Mutating a minibinder against a SiaC family protein

The target is a bacterial SiaC family regulatory phosphoprotein domain-containing protein.

Target sequence: MYPDKLHIEPTKRTPWIMLEHGRIFIMGRSIIDNPSIFYESIHKWITEYIKDRQGKTRIELGFDFINSGSTKWLYILLRELSGLDNLSHHTAVTWYYEEGDEDMSDLGHIIKSLMECSFRIVKVDYMNDDLYKSILSRPL

Starting binder sequence: MGDLQEMYAEAYGDDNPTPEEVLDFIFDNKVIYSEEKLRRRFRESFGFESDEEADRVFDAVLRRRQ

Every structure and outcome here is a computed prediction, and no affinity has been measured.

The first design applies I26L+I32K+E36K+L62K to the starting binder. Only I32 has steady target contacts, pairing its backbone with target I66 and resting against I66 and M104. The design ranks better and becomes the reference, on which further mutations are made. K32 keeps the backbone pairing and lies against target I66 and T71, while L26 and K36 graze target I31 and G100, respectively. Added positive charge may suit this acidic region, but no single mutation can be credited.

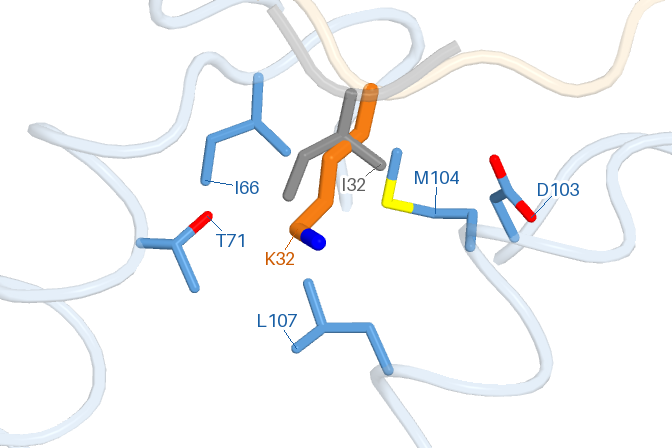
I32K near target I66, T71 and M104, with the old side chain gray, the new one orange and target residues blue. Only one of the repeated predictions is pictured each time, with dashes for its possible hydrogen bonds; the description keeps to bonds found in a majority of the models.

E6V+R40V+E44Q alters binder residues that form salt bridges with target K12 (E6) and E98 (R40) and a hydrogen bond with target Y126 (E44). It ranks far worse than the reference. No reliable binding geometry emerges, but valine cannot form either salt bridge, which is a plausible cause.

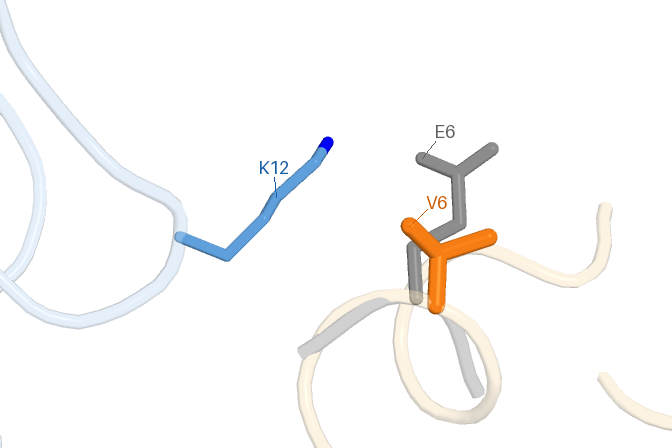
E6V beside target K12, laid onto the reference pose.

L4I+A11E+F25W+V31A changes nonpolar contacts: L4 touches target F65, A11 target R13, F25 target I31, and V31 both I31 and F65. The combination is expected to reduce affinity greatly, and the binder's placement becomes uncertain. Shrinking V31 while enlarging F25 may spoil the fit around the target's hydrophobic residues, although the effects cannot be separated.

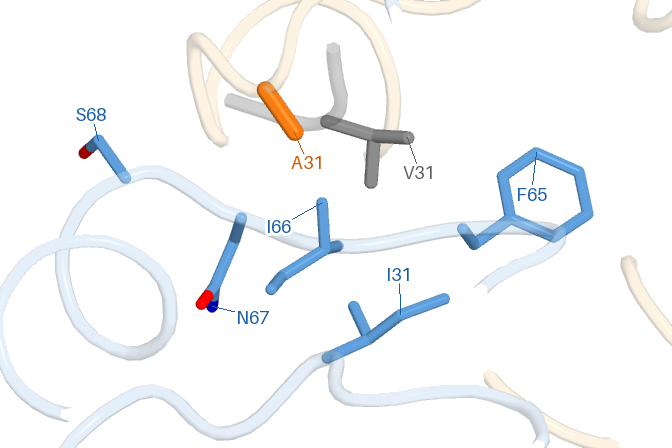
V31A with target I31, F65 and I66.

In E6D+Y33W+K36I, the original E6 pairs with target K12, Y33 hydrogen-bonds through its backbone to target D103, and K36 brushes target G100. This design ranks far worse, leaving no dependable complex to inspect. The shorter aspartate might reach the target lysine less easily, and isoleucine removes a positive charge near an acidic target loop.

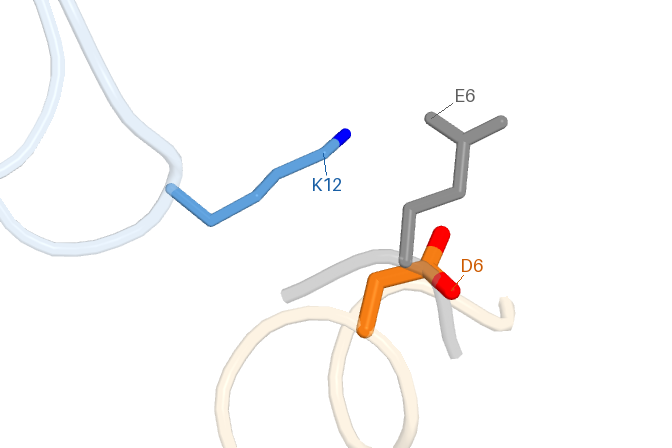
E6D next to target K12.

E10T+K30N replaces a glutamate that hydrogen-bonds to target T11 and the backbone of K12 and R13, and a lysine whose backbone pairs with that of target S68. The pair ranks worse, and its contacts cannot be assigned. Threonine may be too short to reproduce the glutamate's bonds, or asparagine may change the conformation of the binder's loop.

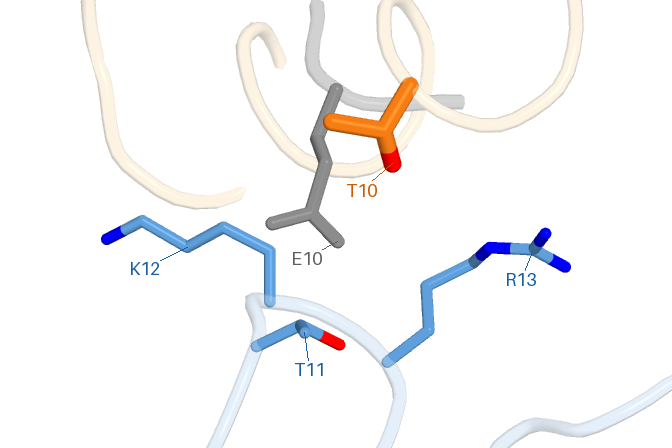
E10T alongside target T11, K12 and R13.

E6K+Y33K+L38E revisits E6, the partner of target K12, and Y33, whose backbone meets target D103, and also changes L38, which leans on target F65. A large reduction in affinity is expected. The binder has no well-defined placement, but likely liabilities are a lysine facing another lysine and a carboxylate against an aromatic ring.

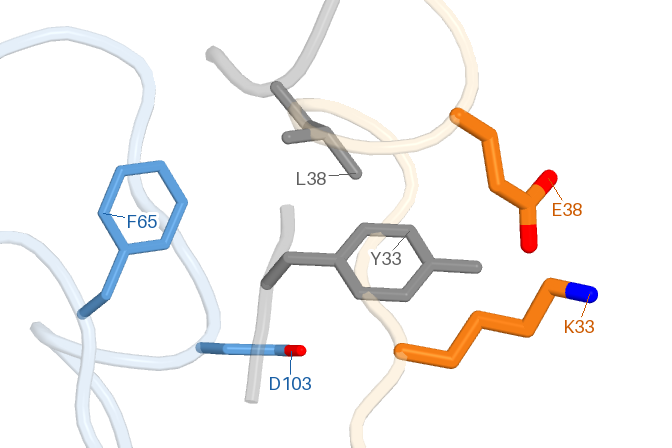
Y33K+L38E with target F65 and D103, superimposed on the reference pose.

R41E changes a single, well-connected residue. Although close to the positive target R29, binder R41 forms salt bridges with target D64 and E98, lies against F65, and hydrogen-bonds to Y126 and the M127 backbone. The design ranks far worse and yields no trustworthy complex. Here the loss belongs to one mutation. Glutamate probably forfeits the arginine's reach and turns attraction to the target's carboxylates into repulsion.

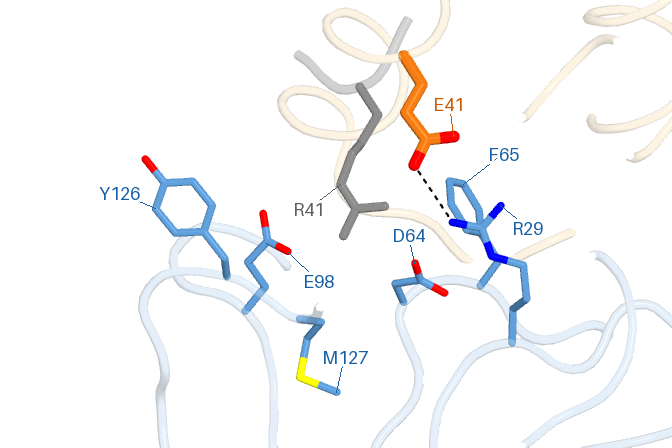
R41E among target R29, D64, F65, E98 and Y126.

E10N+K37M+E44R affects the bonds from E10 to target T11 through R13 and from E44 to target Y126. It also replaces K37, which touches target F65 and E98, bonds to the D64 backbone and pairs with D101. The result ranks worse, with unresolved contacts. Methionine could mimic lysine's hydrocarbon stem, but lacks the charged tip needed for its polar bonds.

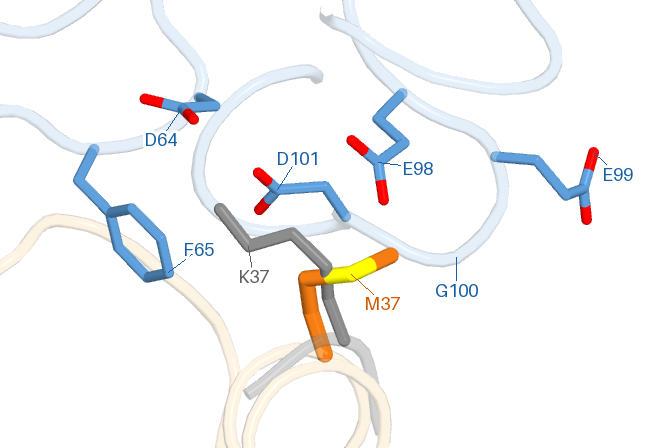
K37M near target D64, F65, E98 and D101, laid onto the reference pose.

K30G removes the side chain from a binder residue that engages target S68 only through backbone hydrogen bonding. The mutation is expected to reduce affinity, and the bound geometry becomes uncertain. Glycine has the same backbone bonding groups, so the cost may come from extra flexibility in a loop that must align with the target.

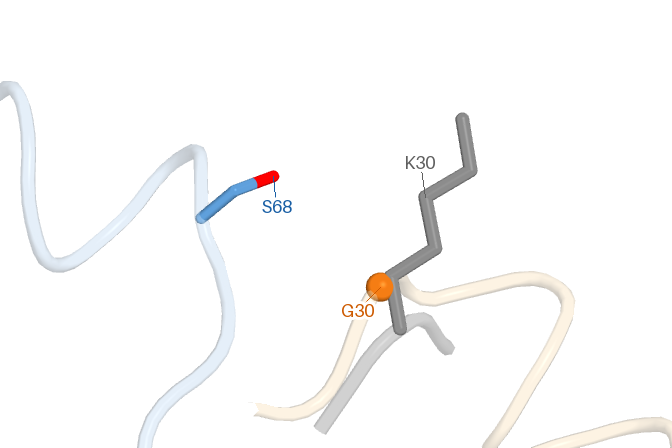
K30G opposite target S68.

T18D+K32L+K37R+R41F combines a change at T18, which has no steady target contact, with changes to the partners of target I66 (K32), D101 (K37), and D64 and E98 (R41). It ranks far worse and cannot be placed reliably. Phenylalanine cannot make the salt bridges of R41, a reasonable suspect given R41E, though the other mutations may contribute.

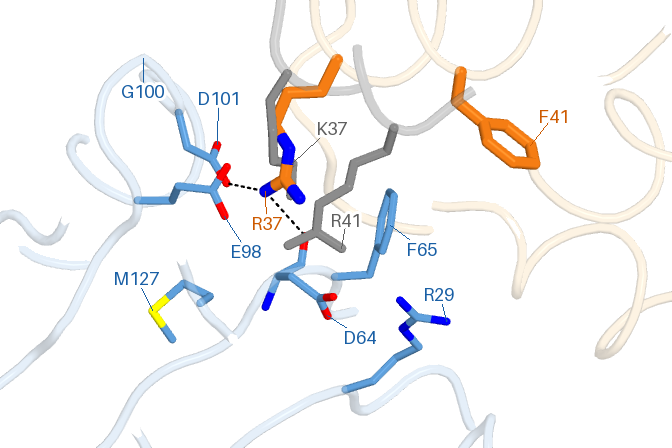
K37R+R41F with target D64, F65, E98 and D101.

In Q5K+K30G+K32L+R41E, the original Q5 makes no lasting contact, K30 and K32 pair with the target backbone at S68 and I66, and R41 bridges target D64 and E98. The design ranks worse. Its decline is milder than that of R41E alone, even with K30G present, so the penalties do not simply add. Without a credible complex, the difference remains unexplained.

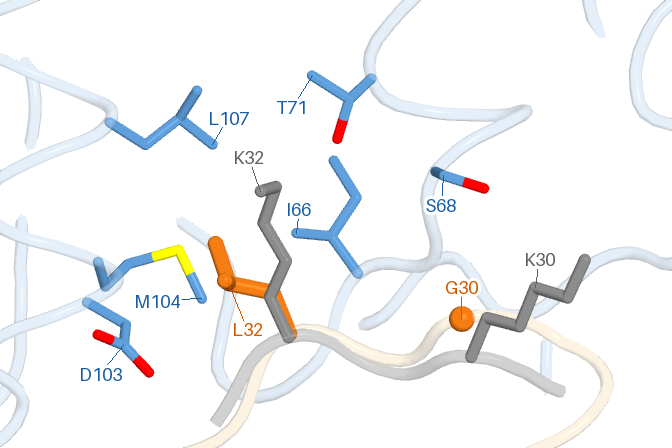
K30G+K32L near target I66, S68, T71 and M104.

A54F puts an aromatic ring in the binder's fourth helix, where alanine has no steady target contact. This design ranks far better and becomes the reference. F54 makes no steady contact either. Elsewhere, binder M7 meets target R29, the N29 backbone bonds to target N67, and the K32 side chain shifts from target I66 to M104, while L4 leaves target F65 and S34 loses its bond to target D101. The ring may stabilize the binder's fold, but the contacts do not establish a cause.

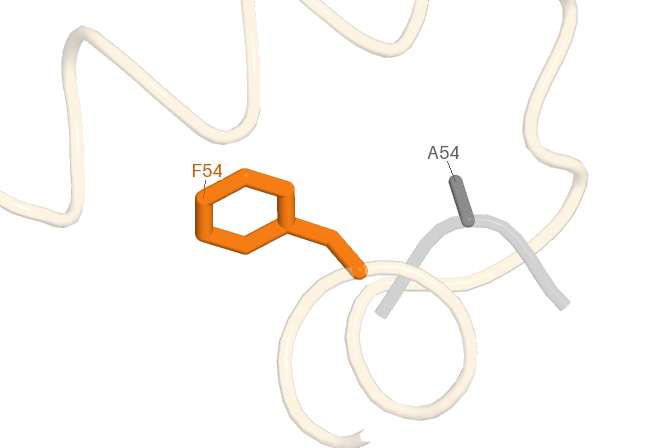
A54F, with no target residue near enough to be drawn.

L26I+K30R+K32I restores the starting isoleucines and exchanges one basic residue for another. In the reference, L26 grazes target I31, K30 bonds to target S68, and K32 bonds to target I66 while touching M104 and L107. The set is expected to enhance affinity and is carried forward. The backbone pairings persist, I32 rests on target D103 and M104, and I26 has no steady contact. Binder S34 gains a hydrogen bond to target D103 as Y33 loses one. A subtle adjustment of the loop may be responsible.

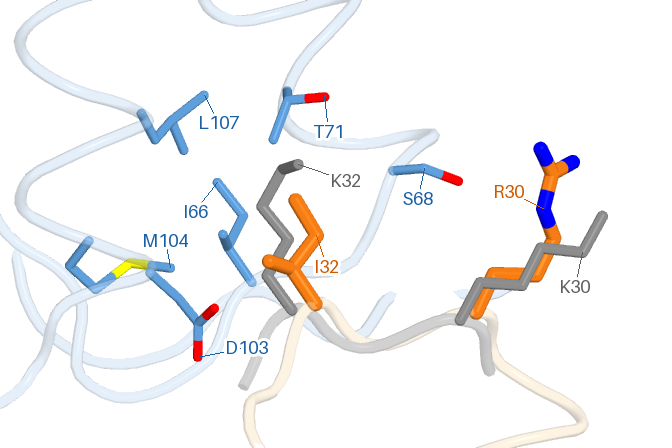
K30R+K32I with target I66, S68, D103 and M104.

N29H+K37N+R41M replaces N29, which touches target I31 and bonds through its backbone to N67, along with K37 and R41, which flank target F65 and pair with D101 and D64, respectively. The ranking is far worse, and no convincing complex is predicted. Removing both positive charges probably deprives the target's acidic patch of its partners.

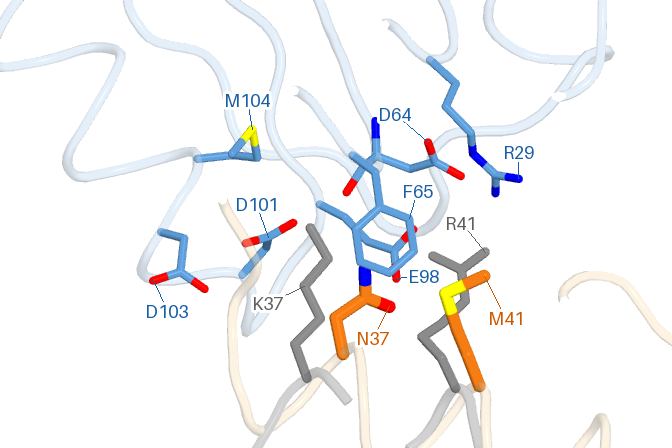
K37N+R41M near target D64, F65 and D101, superimposed on the reference pose.

R30E reverses the charge of the binder residue paired with the backbone of target S68. The ranking is essentially unchanged, and the reference keeps R30. E30 preserves the pairing and adds a further bond from its backbone to target S68. Charge therefore seems to matter little here, consistent with the earlier glycine penalty arising from backbone flexibility.

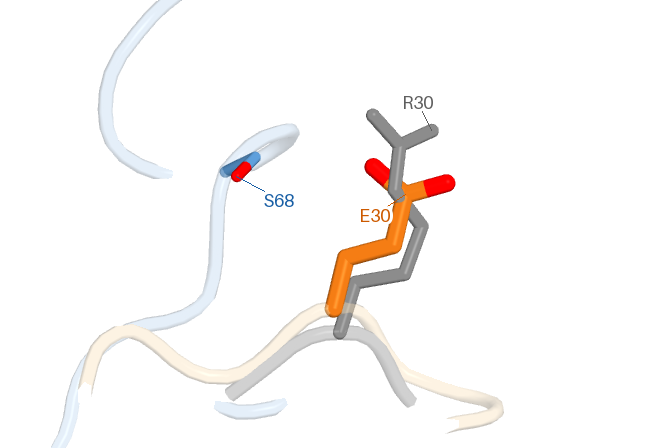
R30E beside target S68.

A11E+N29K+R41W changes residues that contact target R13 (A11), I31 and N67 (N29), and D64 and F65 (R41). It is expected to reduce affinity sharply. E11 forms a salt bridge with target R13 and K29 with target D33, but each also sits near a like charge, E11 by D33 and K29 by R13. W41 has no steady contact, and binder D3 and E10 lose bonds around target K12. The new ion pairs apparently fail to compensate for these losses.

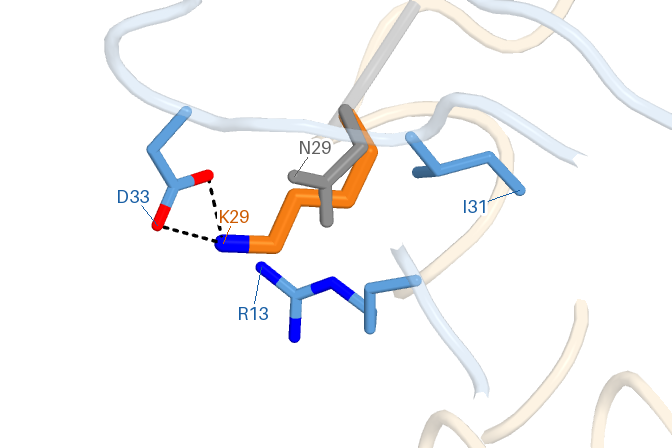
N29K among target R13, I31 and D33.

E10S+I32R shortens the glutamate bonded to target T11 through R13 and replaces the isoleucine resting on target D103 and M104. The design ranks better and becomes the reference. S10 hydrogen-bonds to target R13. R32 retains the backbone pairing with target I66, lies along D103 and L107, and forms a salt bridge with D103, while binder S34 gains a bond to target D101. Arginine plausibly suits this mixed acidic and nonpolar surface, although its contribution cannot be separated from that of serine.

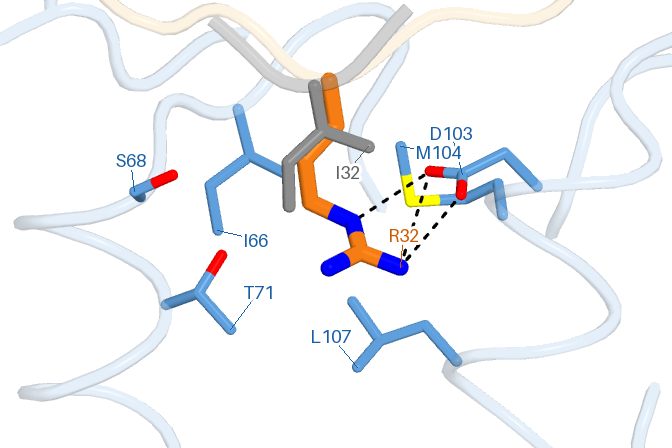
I32R with target I66, D103, M104 and L107.

This design is the best overall. It carries E10S+K30R+I32R+E36K+A54F+L62K relative to the starting binder, ranks far better than that binder, and has a confidently predicted interface.

Final binder sequence: MGDLQEMYASAYGDDNPTPEEVLDFIFDNRVRYSEKKLRRRFRESFGFESDEEFDRVFDAVKRRRQ

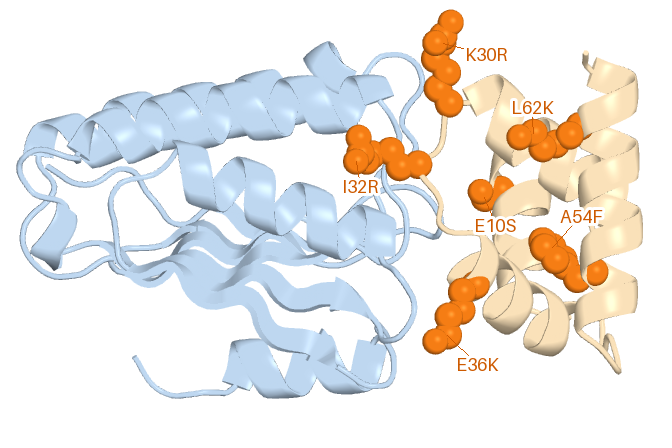
The whole final complex, with the target pale blue, the binder pale orange and side chains that differ from the start as orange spheres.

The predictions favor a binder that covers target I31 and F65 with nonpolar groups and offers long, positive side chains to the neighboring acids. Binder F25, V31 and L38 supply the nonpolar contacts. K37 pairs with target D101, R40 with target E98 and D125, and R41 with target D64 and E98. The case for arginine at 41 is the clearest, since every design replacing it ranks worse, including a single mutant. Evidence for the others comes from combined mutations.

In the binder's loop, the predictions favor preserving the backbone bonds from positions 30 and 32 to target S68 and I66. Position 30 accepts lysine, arginine or glutamate. Position 32 accommodates isoleucine, lysine or arginine, with arginine adding a salt bridge to target D103. The first helix faces a basic surface, where the best design uses acidic D3 and E6 against target K12 and a small hydrogen-bonding S10 against target R13. Phenylalanine at binder position 54 is strongly favored despite lying outside the interface.

The predictions disfavor glycine at binder position 30 and charge reversal at 41. Less directly, they argue against neutral residues at 37 or 41, replacing E6, and changing the size or polarity of the nonpolar side chains that cover target I31 and F65.